Interviewer: The target is a TatD family hydrolase from Bacteriovorax sp. Seq25_V: MVGESGIDRMRGPNLEFQEDSLREHIRISEELEKPLILHNVRGLDVILKLHREMRPKQAWILHDFNGNDIQIKQIKGKNIFASLGPTFMRDNSKIAQFATDLDIKTIFFETDDAKDLKICAVYEKYAGLLNMELQTLCDQIEKNFSNLFGSNV

The starting nanobody, numbered sequentially along its chain, is: QVQLVESGGGLVQAGGSLRLSCAASGSLSKGGPKGWYRQAPGKERELVAAINPSGSTDYADSVKGRFTISRDNAKNTVYLQMNSLKPEDTAVYYCNFYAPEGPHLYFNYDHYWGKGTPVTVSS

This is the structural model for those sequences.
Amino acid sequence: MVGESGIDRMRGPNLEFQEDSLREHIRISEELEKPLILHNVRGLDVILKLHREMRPKQAWILHDFNGNDIQIKQIKGKNIFASLGPTFMRDNSKIAQFATDLDIKTIFFETDDAKDLKICAVYEKYAGLLNMELQTLCDQIEKNFSNLFGSNV
Amino acid sequence: QVQLVESGGGLVQAGGSLRLSCAASGSLSKGGPKGWYRQAPGKERELVAAINPSGSTDYADSVKGRFTISRDNAKNTVYLQMNSLKPEDTAVYYCNFYAPEGPHLYFNYDHYWGKGTPVTVSS
């Protein structure tokens, strides 16, 4: 079962079907001029292929991002954002080990639907990894939001 | 509030046919993928068939050649034609629509599920 727009090699229809669905979602995102939220489970190769092919003007946001240093390099400079959430909060995840490689201007934070996770904990973990004051991080994320959505929150 | 309403289930003898229908009540985007899943007693829910707006499809291996998914975009409805039914097709069948969550500052799809329609295939 595919959860959100995107690619999930572990669940749902076959990959060719998912790619066809994702192409349609990208077209709608471009038509509506709204950033696209993407689910990615072992599908970054297909997501990046489509990004090169379709050359979207709208930002893509990778929900609950999990990736290593190589994958982080692959998304750099492409108007692609990483949303850090429950997977980042697991100490043994790839992204827990490599999150400081992300461009801070392209990050958001989330809790998804995790009941025992507060958003402040996600901010605190990331700020700690960078040895950064929490308020400085909050200001940067607010700027990321304003730059992408054109409004103050 | 959006609801998905399945119809067409019931009791049928092996070798028989059923046609399932699923339509959205309320305002739901017509442009997303649609599908059918099933859950037999004691088993996990599994994909049966899916169809994109483009018409491309995917089927579970166990139903290929026997089941056909189709859609009517004007009615925002998905169908499952089930032929040559077998006792192992006995399950509750759920329809599934992808549609935009909204309104939001960003574009995202989410799943909407029907309540399910039971299908029983007797030997």

Designer: All structures and binding changes here are computed predictions, not laboratory measurements.

Interviewer: The first candidate puts tyrosine in place of the nanobody's Ser56, which hydrogen-bonds to target Asp20, and arginine in place of Tyr109, which rests against target His25. What happens?

Designer: It ranks far below the starting design, which remains the incumbent. No reliable binding pose emerges, so contacts cannot explain the drop.

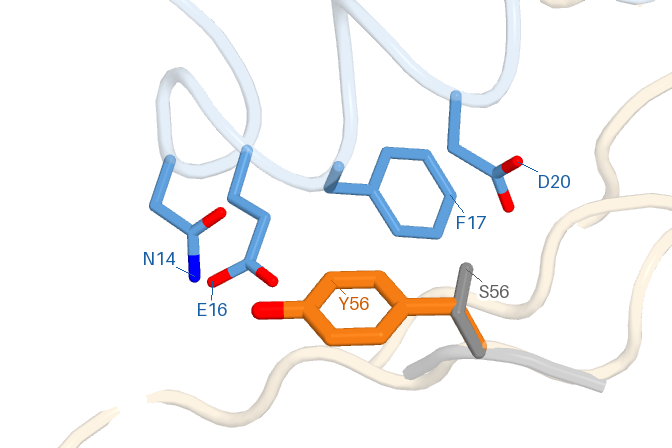
Tyrosine replacing Ser56, overlaid on the starting pose near target Phe17 and Asp20, with the old side chain gray, the new orange and the target blue. The close-ups each come from a single predicted structure, whose polar contacts are dashed; the text goes by what most predictions agree on, which may be fewer bonds.

Interviewer: What about isoleucine for Gly31, which has no steady contact, leucine for Tyr98, which touches target Val2, and phenylalanine for Leu105, which meets target Phe145 and Phe149?

Designer: Computed binding is about level, so the incumbent stays. Ile31 reaches target Ile28 and Leu98 meets Glu4, but Phe105 only grazes Lys34. Gains and losses may cancel.

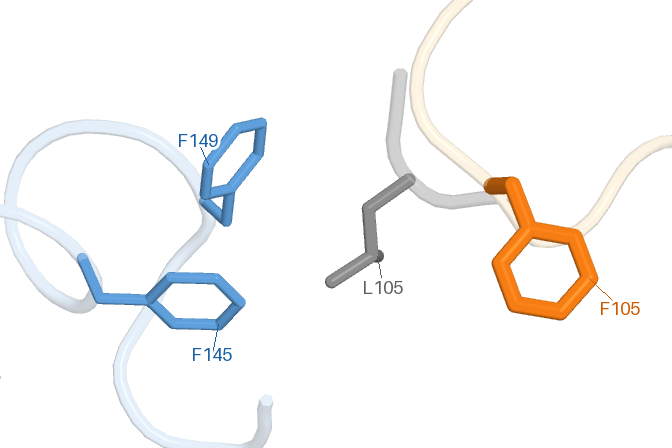
Phenylalanine replacing Leu105, with target Phe145 and Phe149.

Interviewer: Suppose lysine replaces Ser56, the partner of target Asp20, and aspartate replaces Tyr106, which lies against target Pro35, Ile37 and Phe149?

Designer: That is predicted to bind far worse, with no dependable pose. A charge on that nonpolar patch is plausibly costly, though neither substitution is isolated.

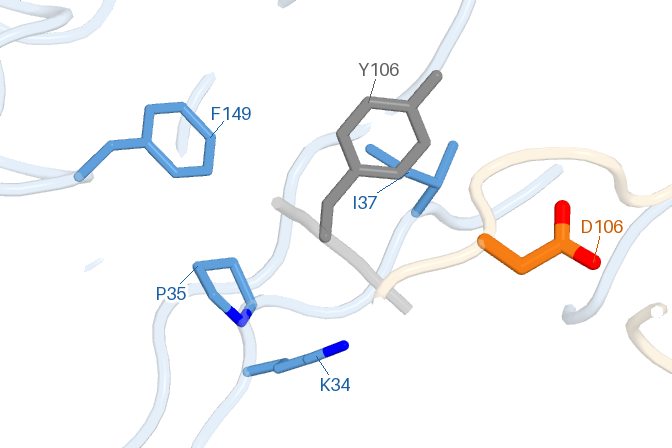
Aspartate replacing Tyr106, overlaid on the incumbent's pose near target Pro35, Ile37 and Phe149.

Interviewer: And phenylalanine for both Pro33 and Tyr109, plus tyrosine for His111? The originals touch target Phe17, His25 and Met1, respectively.

Designer: It underperforms badly in silico. Without a convincing pose, the cause is unclear.

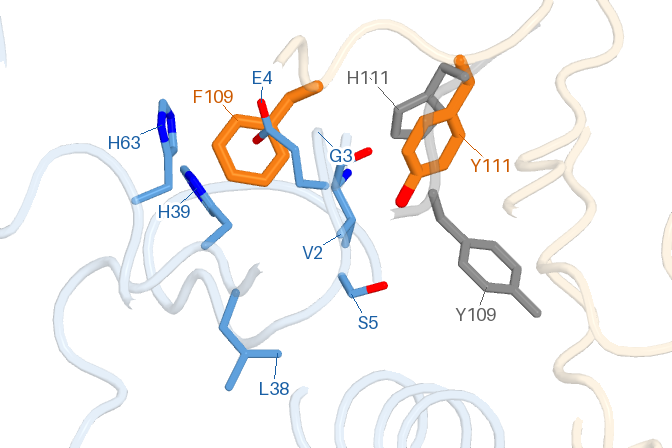
Phenylalanine replacing Tyr109 and tyrosine replacing His111, overlaid on the incumbent's pose near target Val2 through Ser5.

Interviewer: Now phenylalanine replaces Leu105, beside target Phe145 and Phe149, and valine replaces Phe107. That CDR3 residue contacts target His25, Ile28, Ser29, Leu32 and Leu36, and forms backbone hydrogen bonds with Pro35 and Ile37.

Designer: This ranks higher and becomes the incumbent. Val107 keeps the backbone bonds and touches target Ser29 and Leu36, while Phe105 meets Phe149 and Val153. The nanobody's Tyr98 gains contacts with target Ser5 and His25. Valine favors an extended backbone and may suit this pairing with the target's strand, though the substitutions share the credit.

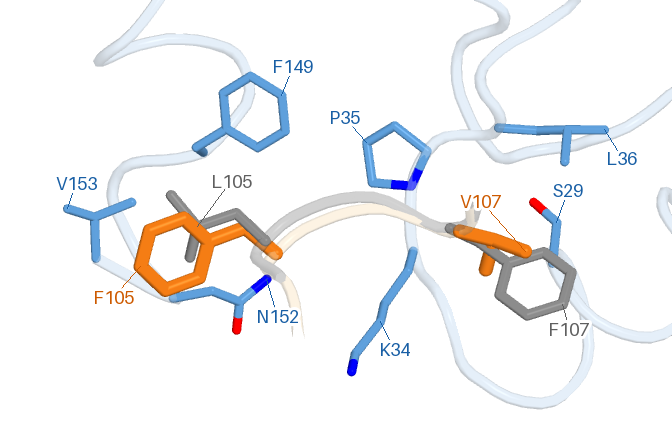
Valine replacing Phe107 and phenylalanine replacing Leu105, with target Ser29, Leu36, Phe149 and Val153.

Interviewer: How about serine for Asn52, lysine for Ser54 and glutamine for Tyr98? Asn52 hydrogen-bonds to target Asp20, Ser21 and the Phe17 backbone, Ser54 bonds to Asp20, and Tyr98 contacts Gly3 through Ser5 and His25.

Designer: Computed binding goes down. Ser52 keeps only the Asp20 hydrogen bond, Lys54 sits near target Arg23 and Arg27, and Gln98 makes only glancing contact. Lost bonds and charge repulsion are likely contributors.

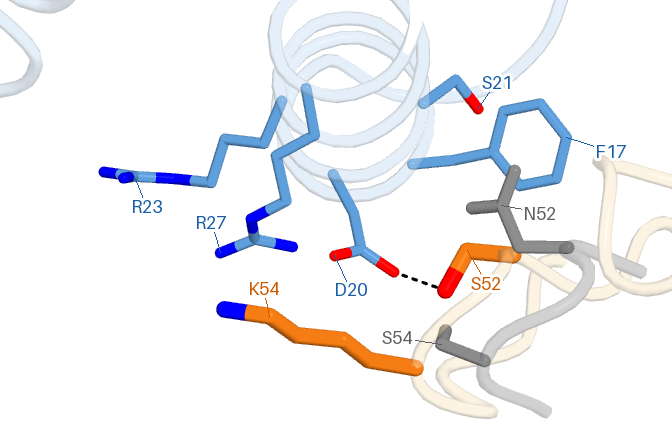
Serine replacing Asn52 and lysine replacing Ser54, with target Asp20, Ser21, Arg23 and Arg27.

Interviewer: Take valine in place of that same Tyr98, proline for His104, whose backbone bonds to target Lys34, and serine for Asn108, which touches target Ile37.

Designer: The trio is predicted to stabilize the complex and is carried forward. Pro104 and Ser108 preserve those contacts, while Val98 has no steady partner. The contacts don't explain the gain, although proline might stiffen the loop.

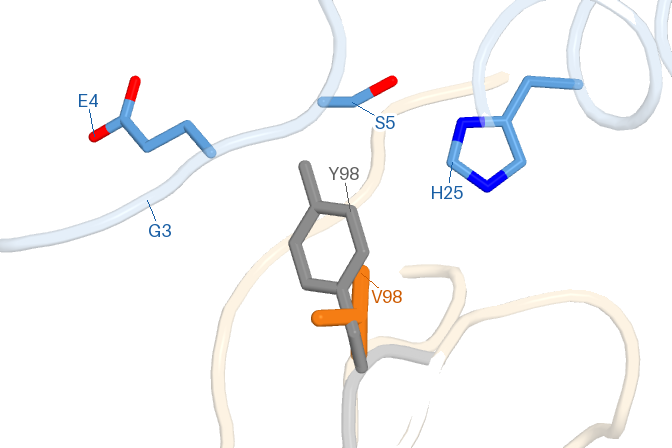
Valine replacing Tyr98, with target Gly3, Glu4, Ser5 and His25.

Interviewer: What of serine for Gly32, tyrosine for Asp58 and isoleucine for Tyr109? Gly32 brushes target His25, Asp58 hydrogen-bonds to Asn14 beside Pro13 and Phe17, and Tyr109 now contacts Ser5 and His25.

Designer: The ranking falls sharply. Ser32 skims target Ile28 and Ile109 keeps both contacts, but Tyr58 loses the Asn14 bonds. The nanobody's Pro33 also leaves target Phe17 and Ser21. Disturbing that region may be the cost.

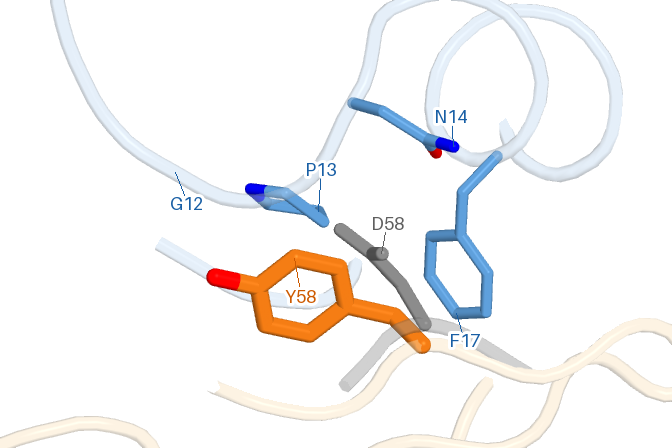
Tyrosine replacing Asp58, with target Pro13, Asn14 and Phe17.

Interviewer: Then arginine for Ser54, which bonds to target Asp20, phenylalanine for Val107, on target Ser29 and Leu36, and glutamine for Tyr109, on target Ser5 and His25?

Designer: Predicted binding is much worse, and no pose is trustworthy. Arginine could meet the same repulsion as lysine at 54, but the causes are inseparable.

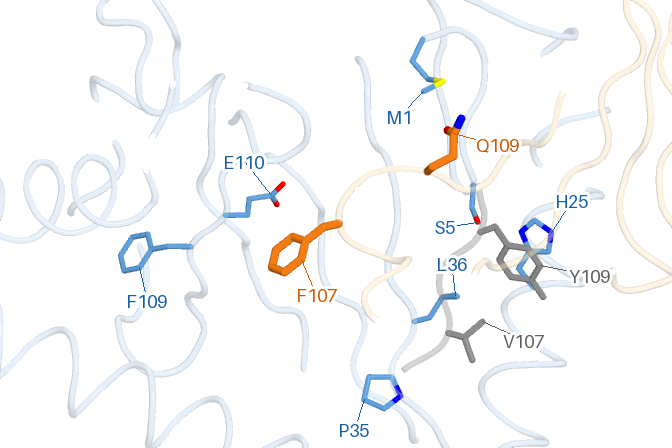
Phenylalanine replacing Val107 and glutamine replacing Tyr109, overlaid on the incumbent's pose near target Ser5, His25 and Leu36.

Interviewer: What if lysine replaces Ser56, at target Asp20, and phenylalanine replaces Tyr109, at target Ser5 and His25?

Designer: They rank about even with the incumbent, which stays. Lys56 touches Asp20 without the hydrogen bond. Phe109 adds target Ile28 and Leu36 and a backbone bond to Glu4, perhaps offsetting that loss. Lysine's tolerance here also points toward Asp106 as the earlier pairing's problem.

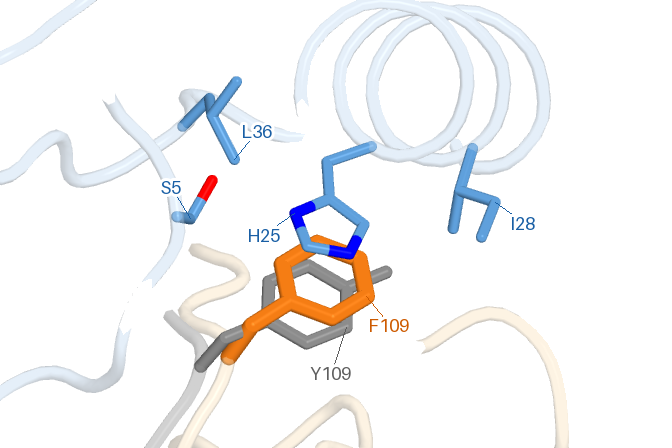
Phenylalanine replacing Tyr109, with target Ser5, His25, Ile28 and Leu36.

Interviewer: And asparagine for Thr57, which grazes target Phe17, with histidine for Tyr109, on target Ser5 and His25?

Designer: Computed binding drops steeply. Asn57 still grazes Phe17, but His109 loses both partners and just brushes Glu4. A smaller, polar ring probably fits this partly nonpolar site poorly.

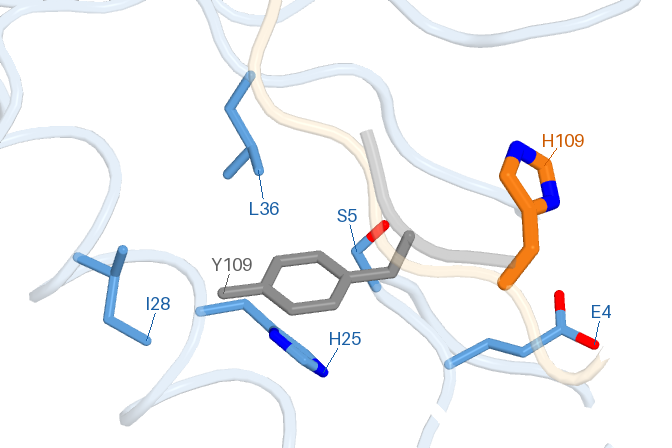
Histidine replacing Tyr109, with target Glu4, Ser5, His25, Ile28 and Leu36.

Interviewer: Consider leucine for both Asp58 and Tyr109, with glutamine for Tyr106. The originals engage target Asn14, the Ser5 and His25 site, and the Pro35, Ile37 and Phe149 patch, respectively.

Designer: These are predicted to destabilize the complex greatly, leaving no credible pose. Losing two aromatic rings and the Asn14 bonds together may be too much.

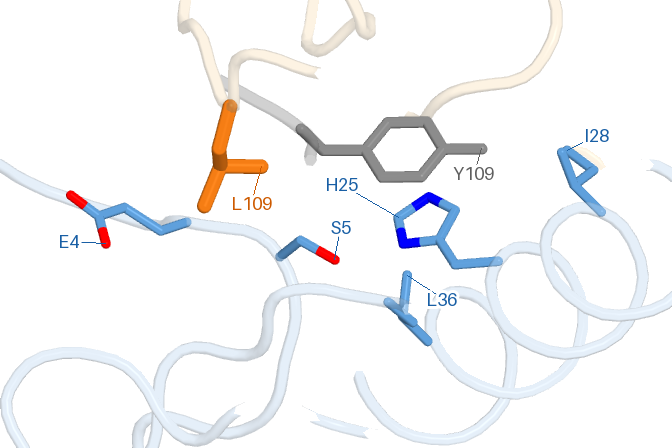
Leucine replacing Tyr109, overlaid on the incumbent's pose near target Ser5, His25, Ile28 and Leu36.

Interviewer: How does leucine fare in place of Pro53, which lacks a steady contact, alongside lysine for Ser56, bonded to target Asp20?

Designer: The ranking hardly moves, and neither is kept. Leu53 reaches target Glu24 and Lys56 forms a salt bridge with Glu16. However, the Asp20 bond from 56 disappears, as does Asn52's bond to target Phe17, suggesting an even trade.

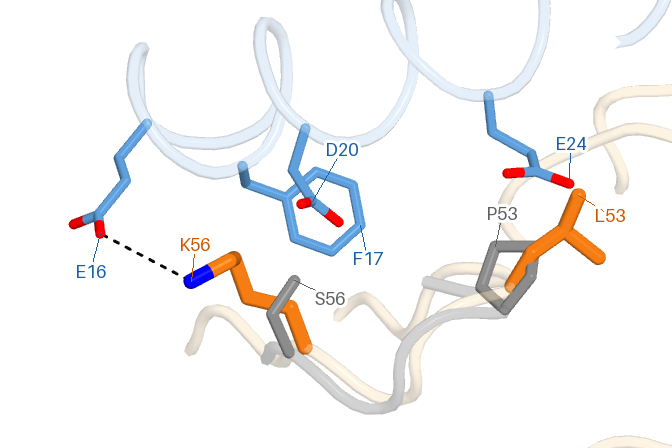
Lysine replacing Ser56 and leucine replacing Pro53, with target Glu16, Phe17, Asp20 and Glu24.

Interviewer: What about glycine for Ser56, at target Asp20, and glutamine for Tyr109, at target Ser5 and His25?

Designer: That ranks far lower, with no reliable pose. Since position 56 can give up its hydrogen bond, I suspect glutamine, though glycine could also loosen CDR2.

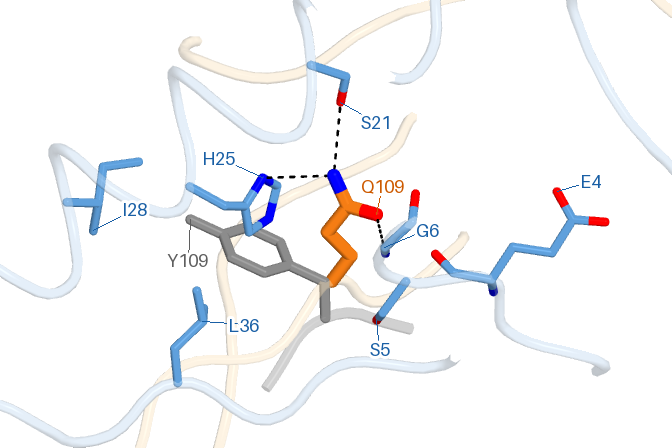
Glutamine replacing Tyr109, overlaid on the incumbent's pose near target Ser5, His25, Ile28 and Leu36.

Interviewer: Now threonine replaces Phe105, on target Phe149 and Val153, phenylalanine replaces Tyr109, on target Ser5 and His25, and valine replaces Asp110, which has no steady contact.

Designer: This outperforms the incumbent in silico and takes over. Thr105 retains target Phe149, Phe109 adds Ile28 and Leu36, and Val110 reaches Val2. Extra nonpolar packing may outweigh losses such as Pro104's bond to target Lys34, but no substitution earns sole credit.

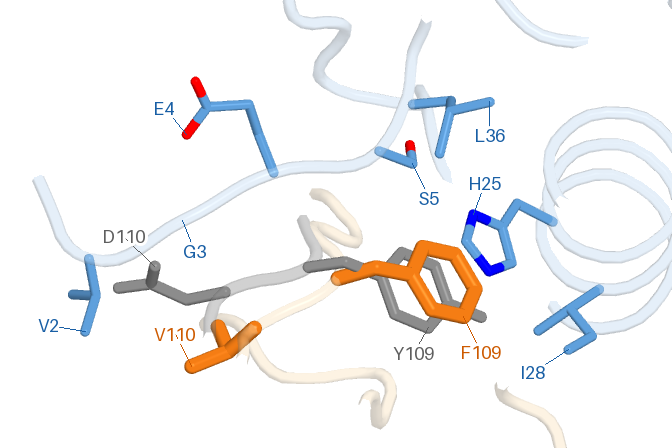
Phenylalanine replacing Tyr109 and valine replacing Asp110, with target Val2, Ser5, His25, Ile28 and Leu36.

Interviewer: Which design is best overall?

Designer: That last candidate, carrying Val98, Pro104, Thr105, Val107, Ser108, Phe109 and Val110. It ranks far above the start, with moderate confidence in its predicted interface. Its sequence is: QVQLVESGGGLVQAGGSLRLSCAASGSLSKGGPKGWYRQAPGKERELVAAINPSGSTDYADSVKGRFTISRDNAKNTVYLQMNSLKPEDTAVYYCNFVAPEGPPTYVSFVHYWGKGTPVTVSS

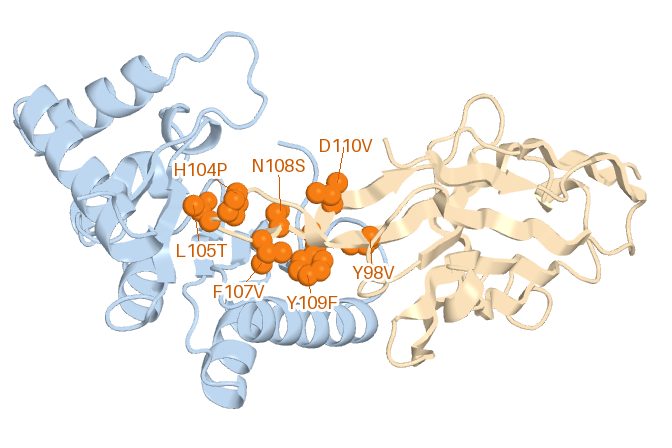
The final complex, with the target pale blue, the nanobody pale orange and the changed side chains as orange spheres.

Interviewer: So what does this target want from a binder?

Designer: The predictions favor two anchors. One is polar: the nanobody's Asn52, Ser54 and Ser56 hydrogen-bond to target Asp20, and Asp58 to Asn14, while Pro33 and Ala50 cover Phe17. Position 56 can accept lysine.

The other is mostly nonpolar. In CDR3, compact Val107 pairs its backbone with target Pro35 and Ile37, Tyr106 covers those residues, Phe109 lies against His25, Ile28 and Leu36, and Val110 meets Val2. Positions 98 and 105 need no large ring.

The predictions disfavor positive charge at 54, removing Asp58, polar replacements for Tyr106, and anything tried at 109 besides tyrosine or phenylalanine. Because substitutions always come in groups, each preference remains an inference.